Student: The target is a chemotaxis protein from Clostridia, and the site is a mostly helical surface with an adjoining loop. Its sequence is: MNVEDRKFLDRINKYAEKVLGDIDPQKTPVSLQLEKLKPEMERIAGETGEALDDIFIRYMDLASEAGAEAERKLKEELGPDLDLDLGGE

The starting design, an 82-residue minibinder, is: SSMERKKEKYIKLLEKLQEALEKYDDPKSEPAEKAEEIIEEIAKEEPELKEVAKKLKIFLGDSAETAQDYIDARDVMLEILQ

The predicted pose of the binder on its target:
């Protein structure tokens, strides 16, 4: 993940902390969580001239890449007897 | 562009997931793992969807408790992508 990708993901994650920070994920459907993030993605699209769907695809790719990386690091630090799966394996 | 082809793959995956989940009478009673199994089977049948299937599972994995949560997330994603 390059510097521009990290800045992009950090911007959306900081916005997520603001708009989702006091929301209980177990009581909030993932669809609603996505809808609350949409305005920031729209602002990025307007600033860059990119389409919203391209911004969303980029976000999904980077968020999933970060999730897979975090899961791998956790397995390395805690060893093989941890049965935690943060996503696709 | 490669972004446009990736968008088309996500749309295809989400539509196939819907078709498979429509077979269940009550998706709210089905665990999210059922939807994850369906995503894996779609990727086995259509290898060109394998990468987006892995990403979708990671993206939704901790935020979805039931198969219905996948359906609802699919609807929002398709609204954005179309």
């Amino acid at each position: 993940m390059n510097v521009e990708d990290r800045k992009f993901l950090d911007r959306i994650n900081k916005y997520a902390e603001k708009v989702l920070g006091d929301i209980d994920p177990q009581k909030t459907p993932v669809s609603l969580q996505l809808e609350k993030l949409k305005p920031e993605m729209e602002r990025i699209a307007g600033e860059t001239g990119e389409a919203l769907d391209d911004i969303f695809i980029r976000y999904m790719d980077l968020a999933s890449e970060a999730g897979a990386e975090a899961e791998r690091k956790l397995k390395e630090e805690l060893g093989p007897d941890l049965d935690l799966d943060l996503g696709g394996e | 562009s490669s972004m446009e082809r990736k968008k088309e793959k996500y749309i295809k995956l989400l539509e196939k997931l819907q078709e498979a989940l429509e077979k269940y009478d009550d998706p709210k009673s089905e665990p999210a793992e059922k939807a994850e199994e369906i995503i894996e089977e779609i990727a086995k049948e259509e290898p060109e969807l394998k990468e987006v299937a892995k990403k979708l599972k990671i993206f939704l994995g901790d935020s979805a408790e039931t198969a219905q949560d996948y359906i609802d997330a699919r609807d929002v994603m398709l609204e954005i992508l179309q």

How do the two meet?

Tutor: All the structures and binding changes here are computed predictions, not laboratory measurements. Binder Phe59, Val76, Met77, Ile80 and Leu81 cover a hydrophobic patch that includes target Leu34, Phe56 and Met60. Alongside, binder Lys7 forms a salt bridge with target Asp53, while binder Lys6 and Lys55 pair with target Asp61. Each trial builds on the best design so far, which we call the reference.

Student: For the first trial, say whether D62L+A73I+V76S raises predicted binding.

Tutor: It doesn't; it lowers it sharply. In the reference, binder Ala73 rests on target Val30, binder Val76 meets target Ser31, Leu34 and Glu35, and binder Asp62 grazes target Leu86. The variant has no reliable placement. Isoleucine may crowd one spot while serine removes hydrophobic surface from another, but their effects can't be separated.

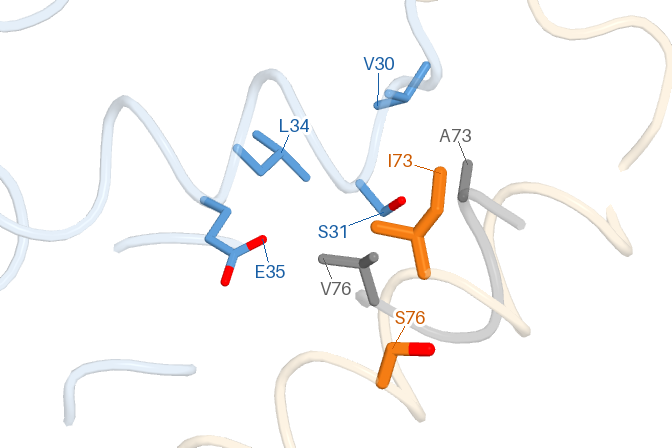
Swaps V76S and A73I are shown near target Val30, Ser31, Leu34 and Glu35, with old side chains gray, new ones orange and target residues blue. Here and below, any dashes link polar atoms that lie close in one sampled model; only those that persist from model to model count as bonds in the text.

Student: Does I58V+I80V+L81V impair binding?

Tutor: Yes, predicted binding is badly impaired. Binder Ile58 lies against target Ser64 and Gly67, while binder Ile80 and Leu81 share target Phe56. Valine shortens all three, probably leaving gaps in the packing, and no convincing complex emerges.

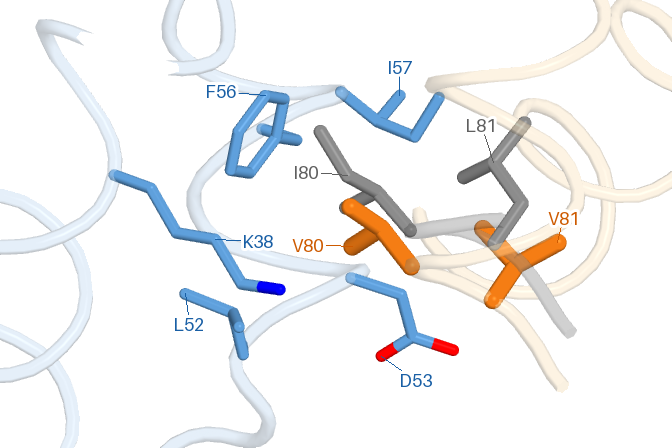
Swaps I80V and L81V appear beside target Leu52, Asp53, Phe56 and Ile57.

Student: In the model, does K6Q+K7R+L81A tighten or loosen the complex?

Tutor: It loosens it greatly, leaving the binder's position uncertain. Glutamine lacks the charge that binder Lys6 offers target Asp61, though arginine keeps the charge facing target Asp53. Alanine probably can't replace binder Leu81 against target Phe56 and Ile57.

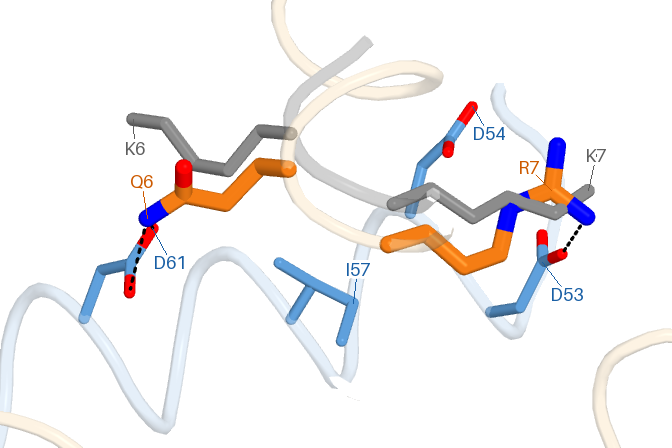
Swaps K7R and K6Q appear with target Asp53, Asp54, Ile57 and Asp61.

Student: Is K57I+F59Y expected to raise binding?

Tutor: It is, and this becomes the reference. Binder Tyr59 keeps the phenylalanine's contacts with target Leu34, Tyr59, Met60 and Ala63, and adds a hydrogen bond to the target's own Tyr59. Gaining a polar link while keeping the ring plausibly helps. Binder position 57 has no lasting target contact before or after, though that swap could contribute indirectly.

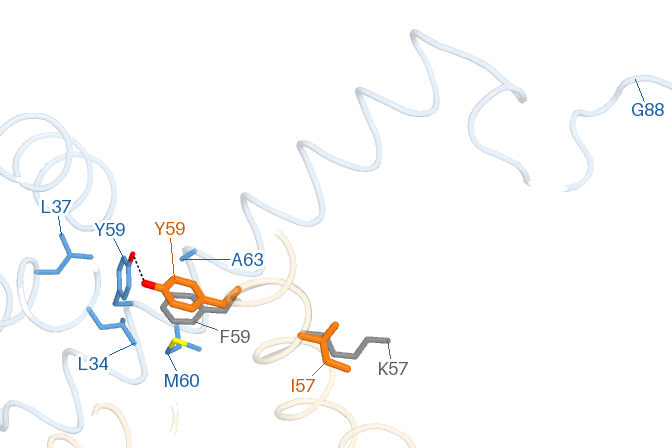
Swaps F59Y and K57I are drawn with target Leu34, Tyr59, Met60 and Ala63.

Student: Does S63Y+V76N+I80W harm binding?

Tutor: Yes, the predicted loss is large. Binder Ser63 normally touches target Val30, and binder Val76 and Ile80 cover target Leu34 and Phe56, respectively. The variant finds no dependable fit, perhaps because two bulky rings crowd the interface and polar asparagine suits the leucine poorly.

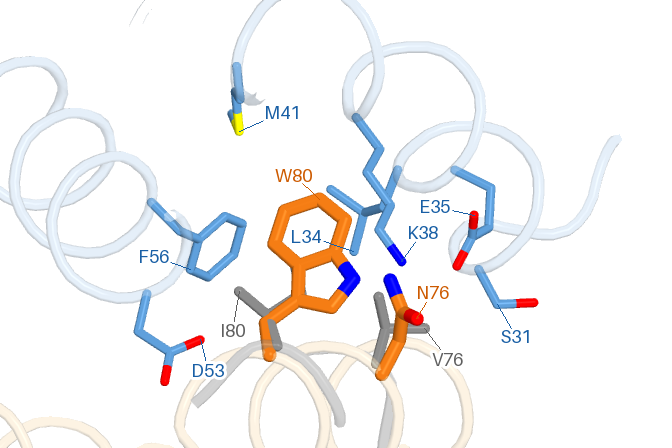
Swaps I80W and V76N appear near target Leu34, Glu35, Lys38 and Phe56.

Student: Does K6R+L56K+Y59Q tighten or loosen the modelled complex?

Tutor: It loosens it severely, and the new contacts can't be trusted. Glutamine removes the binder ring nestled among target Leu34, Tyr59, Met60 and Ala63. Lysine puts a charge where binder Leu56 brushes target Met60. Either seems costlier than K6R, which keeps a positive charge available to target Asp61.

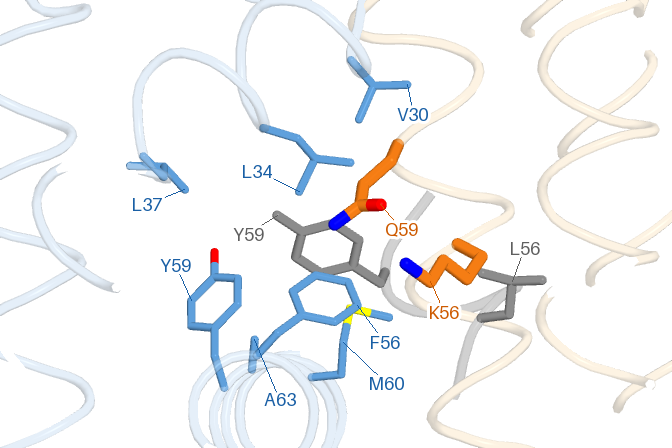
Swaps Y59Q and L56K are overlaid on the reference pose near target Leu34, Tyr59, Met60 and Ala63.

Student: Say whether K7R+S63N raises binding.

Tutor: It doesn't; predicted binding is about flat, so the reference stays. Binder Arg7 reproduces the lysine's salt bridge to target Asp53 and its contact with target Ile57. Binder Asn63 meets target Val30 just as serine does.

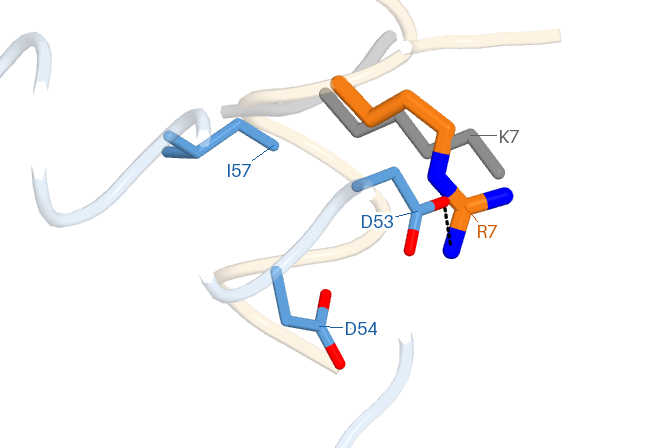
Swap K7R is shown with target Asp53, Asp54 and Ile57.

Student: Does I58N+D72Y impair binding?

Tutor: Yes, predicted binding falls steeply, with no credible arrangement left. Binder Ile58 covers target Ser64 and Gly67, small residues that let a nonpolar side chain approach the helix closely. Asparagine may be harder to bury there. Binder Asp72 only skims target Ser31, but a large tyrosine could also interfere.

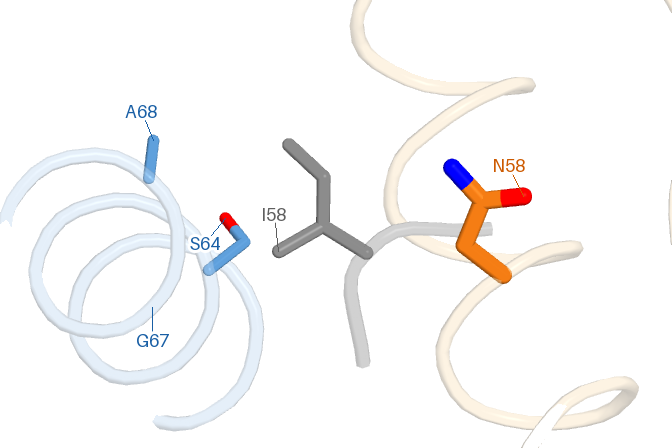
Swap I58N is overlaid on the reference pose beside target Ser64, Gly67 and Ala68.

Student: Is the modelled complex tighter or looser with S63N+D72A+I80M?

Tutor: Much looser, and the binder has no clear resting place. Since S63N is tolerated alongside K7R, suspicion falls on the others. Flexible methionine may fit target Leu52 and Phe56 less well than binder Ile80 does, or binder Asp72 may matter more than its faint contact suggests.

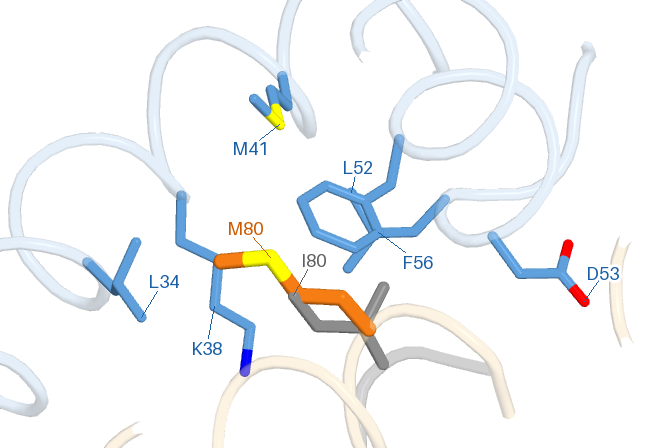
Swap I80M appears among target Lys38, Met41, Leu52 and Phe56.

Student: Does M3R+Y10I raise predicted binding?

Tutor: It doesn't; it lowers it considerably. Binder position 3 keeps target Asp54 but loses target Ile57, while binder position 10 keeps target Ile57 but loses target Met60. Binder Leu56 now touches that methionine, apparently without making up for the thinner hydrophobic cover from the binder's first helix.

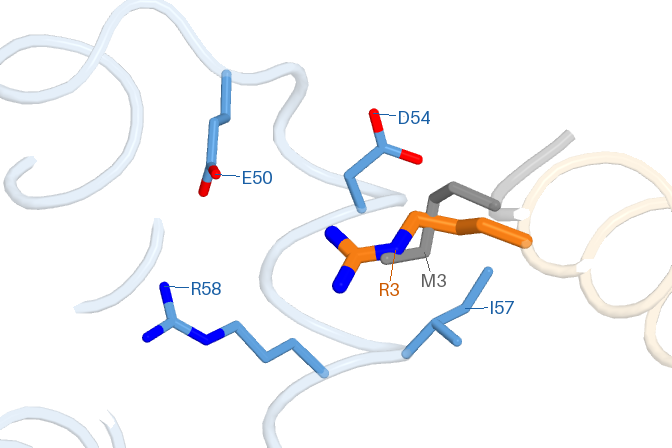
Swap M3R is drawn with target Glu50, Asp54, Ile57 and Arg58.

Student: Does K6I+S63A+I80L impair binding?

Tutor: No; predicted binding is essentially intact, and the reference stands. Binder position 6 loses its salt bridge to target Asp61 and only grazes target Ile57. Binder Ala63 still meets target Val30. Binder Leu80 retains target Leu52 and Phe56 and also reaches target Lys38 and Met41, so gains and losses may cancel.

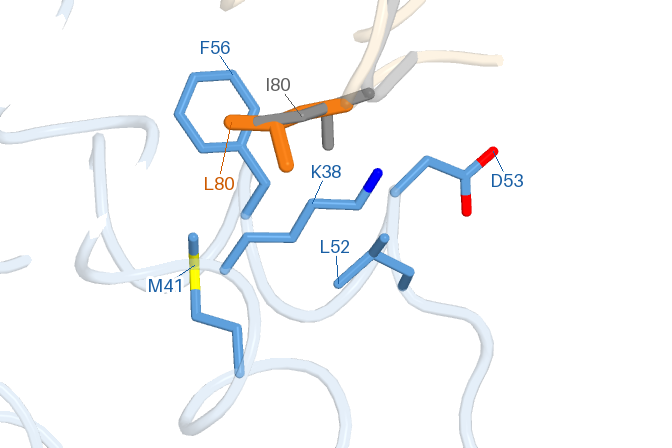
Swap I80L appears among target Lys38, Met41, Leu52 and Phe56.

Student: In the model, does V76Y+M77V tighten or loosen the complex?

Tutor: It loosens it drastically, leaving no well-defined interface. Binder Val76 fits against target Ser31, Leu34 and Glu35, and binder Met77 extends to target Leu34, Phe56 and Met60. Tyrosine may be too large for the first spot, and valine too short for the second.

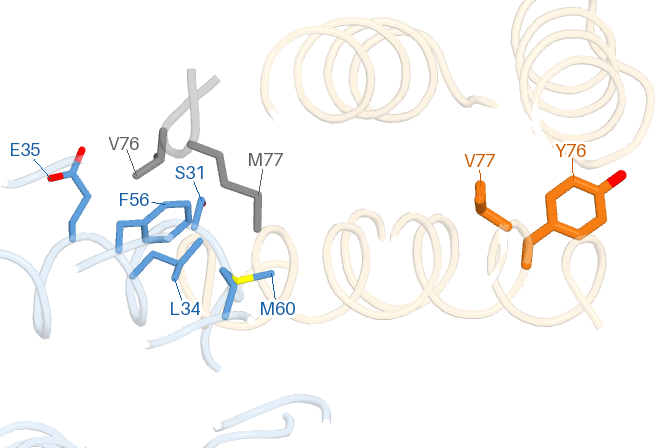
Swaps V76Y and M77V are overlaid on the reference pose near target Leu34, Glu35, Phe56 and Met60.

Student: Say whether K6M+Y59R raises binding.

Tutor: It doesn't; predicted binding is far weaker. The binder shifts, and neither new residue holds a consistent target contact. The salt bridge from binder Lys6 disappears, along with the packing and hydrogen bond of binder Tyr59. As with glutamine, the likely difficulty is replacing a ring with a strongly polar group in a hydrophobic pocket.

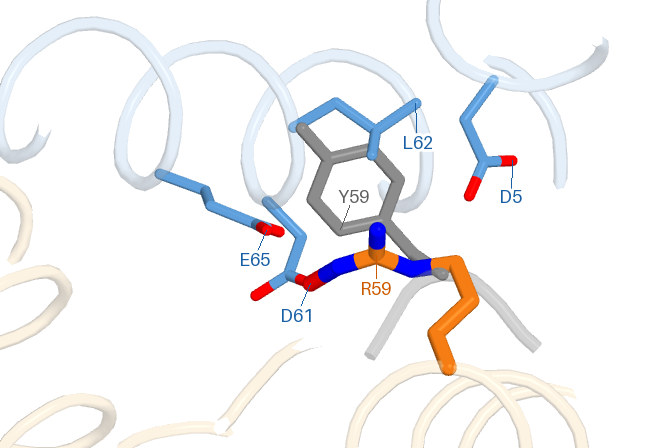
Swap Y59R is shown with the old binder laid onto the new pose, near target Asp5, Asp61, Leu62 and Glu65.

Student: Does K6H+D62P impair binding?

Tutor: No, it improves predicted binding, and both swaps are carried forward. Binder His6 hydrogen-bonds to target Asp61 in place of the salt bridge, and binder Pro62 brushes target Gln26, where aspartate has no lasting contact. Binder Lys7 gains a salt bridge to target Asp54 and binder Tyr10 a hydrogen bond to target Asp61, while binder Met3 leaves target Asp54 and Ile57. Proline might stiffen the loop, but either swap could be responsible.

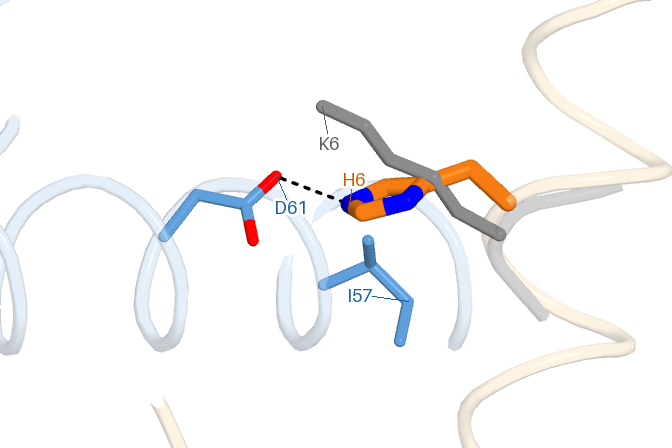
Swap K6H appears beside target Ile57 and Asp61.

Student: Does K7R+L14F+K34E tighten or loosen the modelled complex?

Tutor: It loosens it greatly. Binder Arg7 keeps the bridges to target Asp53 and Asp54, and binder positions 14 and 34 stay off the interface. Binder His6 and Leu81 lose some packing, while binder Met3 and Ser63 gain contacts. That hardly explains the drop; phenylalanine might disturb the binder's own fold.

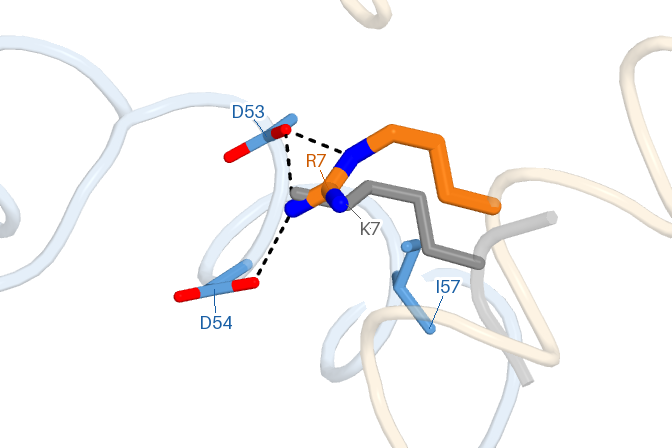
Swap K7R is drawn beside target Asp53, Asp54 and Ile57.

Student: Is K7E+A73P+V76R expected to raise binding?

Tutor: No, it is expected to lower it sharply, and the docking becomes unreliable. Glutamate at binder position 7 probably repels target Asp53 and Asp54. Proline can distort the binder helix where Ala73 skims target Val30, Ser31 and Leu34, and arginine replaces a compact valine against that leucine.

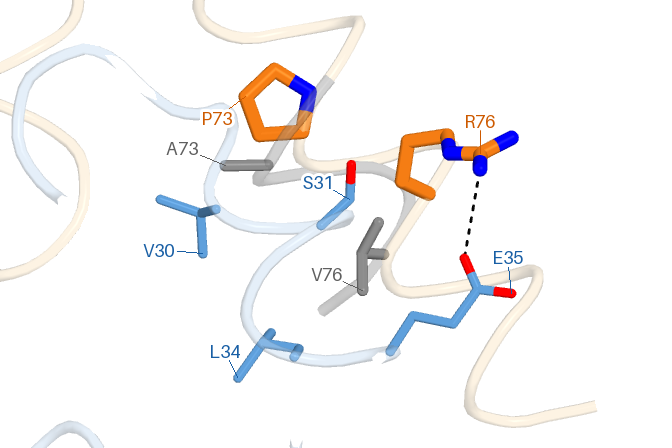
Swaps V76R and A73P appear with target Val30, Ser31, Leu34 and Glu35.

Student: Does Y10F+E46D+L60M harm binding?

Tutor: No, predicted binding improves, giving a new reference. Binder Phe10 keeps its ring against target Ile57 and Met60, so the lost hydrogen bond to target Asp61 seems dispensable. The binder's Met60 touches target Val30 as leucine does, and binder position 46 remains outside the interface. Binder Tyr59 now also reaches target Val30, binder Ser63 moves from there to target Gln26, and binder Met3 regains target Ile57. No single swap can be credited.

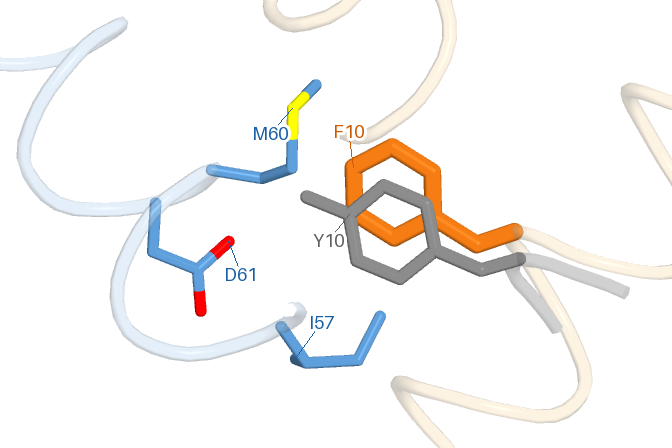
Swap Y10F is shown with target Ile57, Met60 and Asp61.

Student: In the model, does E8R+E37A+R74S tighten or loosen the complex?

Tutor: It tightens it, and all three swaps join the reference. None of these positions consistently touches the target before or after. Binder Glu4 comes near the like-charged target Asp54, which should be unhelpful, so the contacts don't explain the gain. A slightly less negative binder might suit this acidic site.

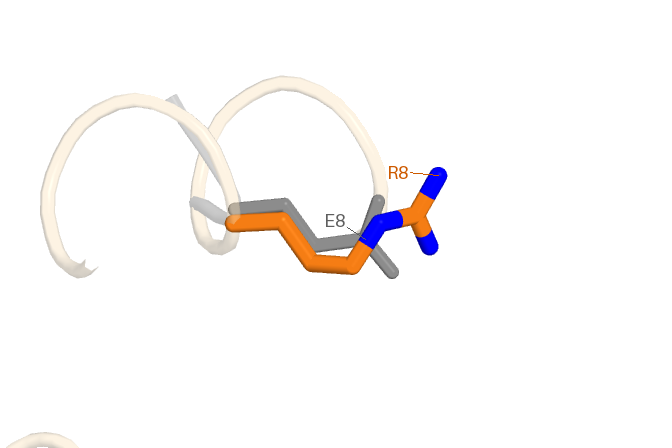
Swap E8R is shown with no target residue close enough to draw.

Student: Say whether K7D+I57V+A73G raises binding.

Tutor: It doesn't; predicted binding drops steeply, and the binder's placement becomes doubtful. Binder Lys7 forms salt bridges with target Asp53 and Asp54, which aspartate, like glutamate, probably repels. Glycine removes the methyl group that binder Ala73 sets against target Val30 and may weaken the helix. Binder Ile57 has no regular target contact to lose.

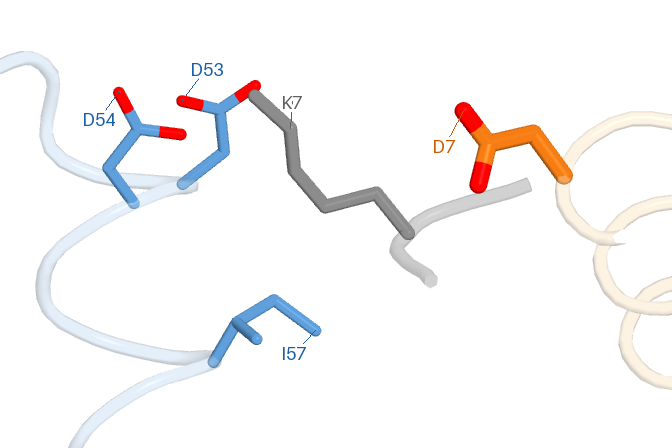
Swap K7D is overlaid on the reference pose beside target Asp53, Asp54 and Ile57.

Student: Which design is best overall?

Tutor: The one carrying K6H+E8R+Y10F+E37A+E46D+K57I+F59Y+L60M+D62P+R74S. It is predicted to bind far better than the start, with a confidently modelled interface. Its sequence is: SSMERHKRKFIKLLEKLQEALEKYDDPKSEPAEKAEAIIEEIAKEDPELKEVAKKLIIYMGPSAETAQDYIDASDVMLEILQ

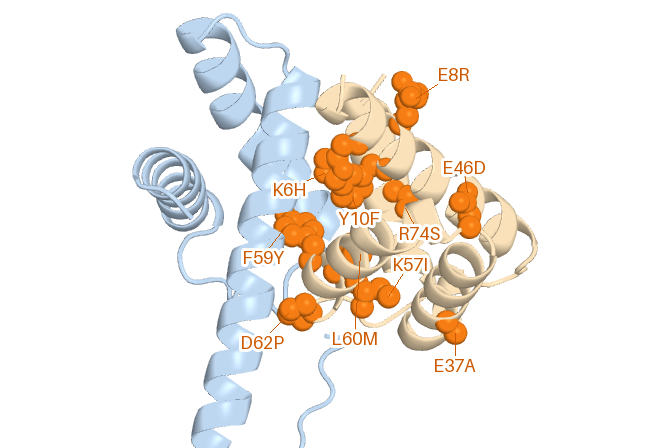
The whole final complex shows the target in pale blue and the binder in pale orange, with side chains that differ from the start as orange spheres.

Student: What does this target want from a binder?

Tutor: The predictions favor a closely fitted hydrophobic center, though grouped swaps make each preference an inference. Binder position 59 suits an aromatic ring, with tyrosine also hydrogen-bonding to target Tyr59, and binder position 10 suits a ring over target Ile57 and Met60. Binder Val76, Met77, Ile80 and Leu81 cover the patch around target Leu34 and Phe56, with leucine apparently tolerated at 80. Binder Ile58 lies over target Ser64 and Gly67, while binder Met60 and the small Ala73 meet target Val30.

At the acidic edge, they favor lysine or arginine at binder position 7 for target Asp53 and Asp54, and binder Lys55 and His6 for target Asp61, although position 6 needn't be charged. They disfavor designs that put an acid at binder position 7, remove either ring, shorten the central hydrophobic side chains, or place bulky or polar residues at 76. Positions outside the interface deserve attention too, since swaps there can also move predicted binding.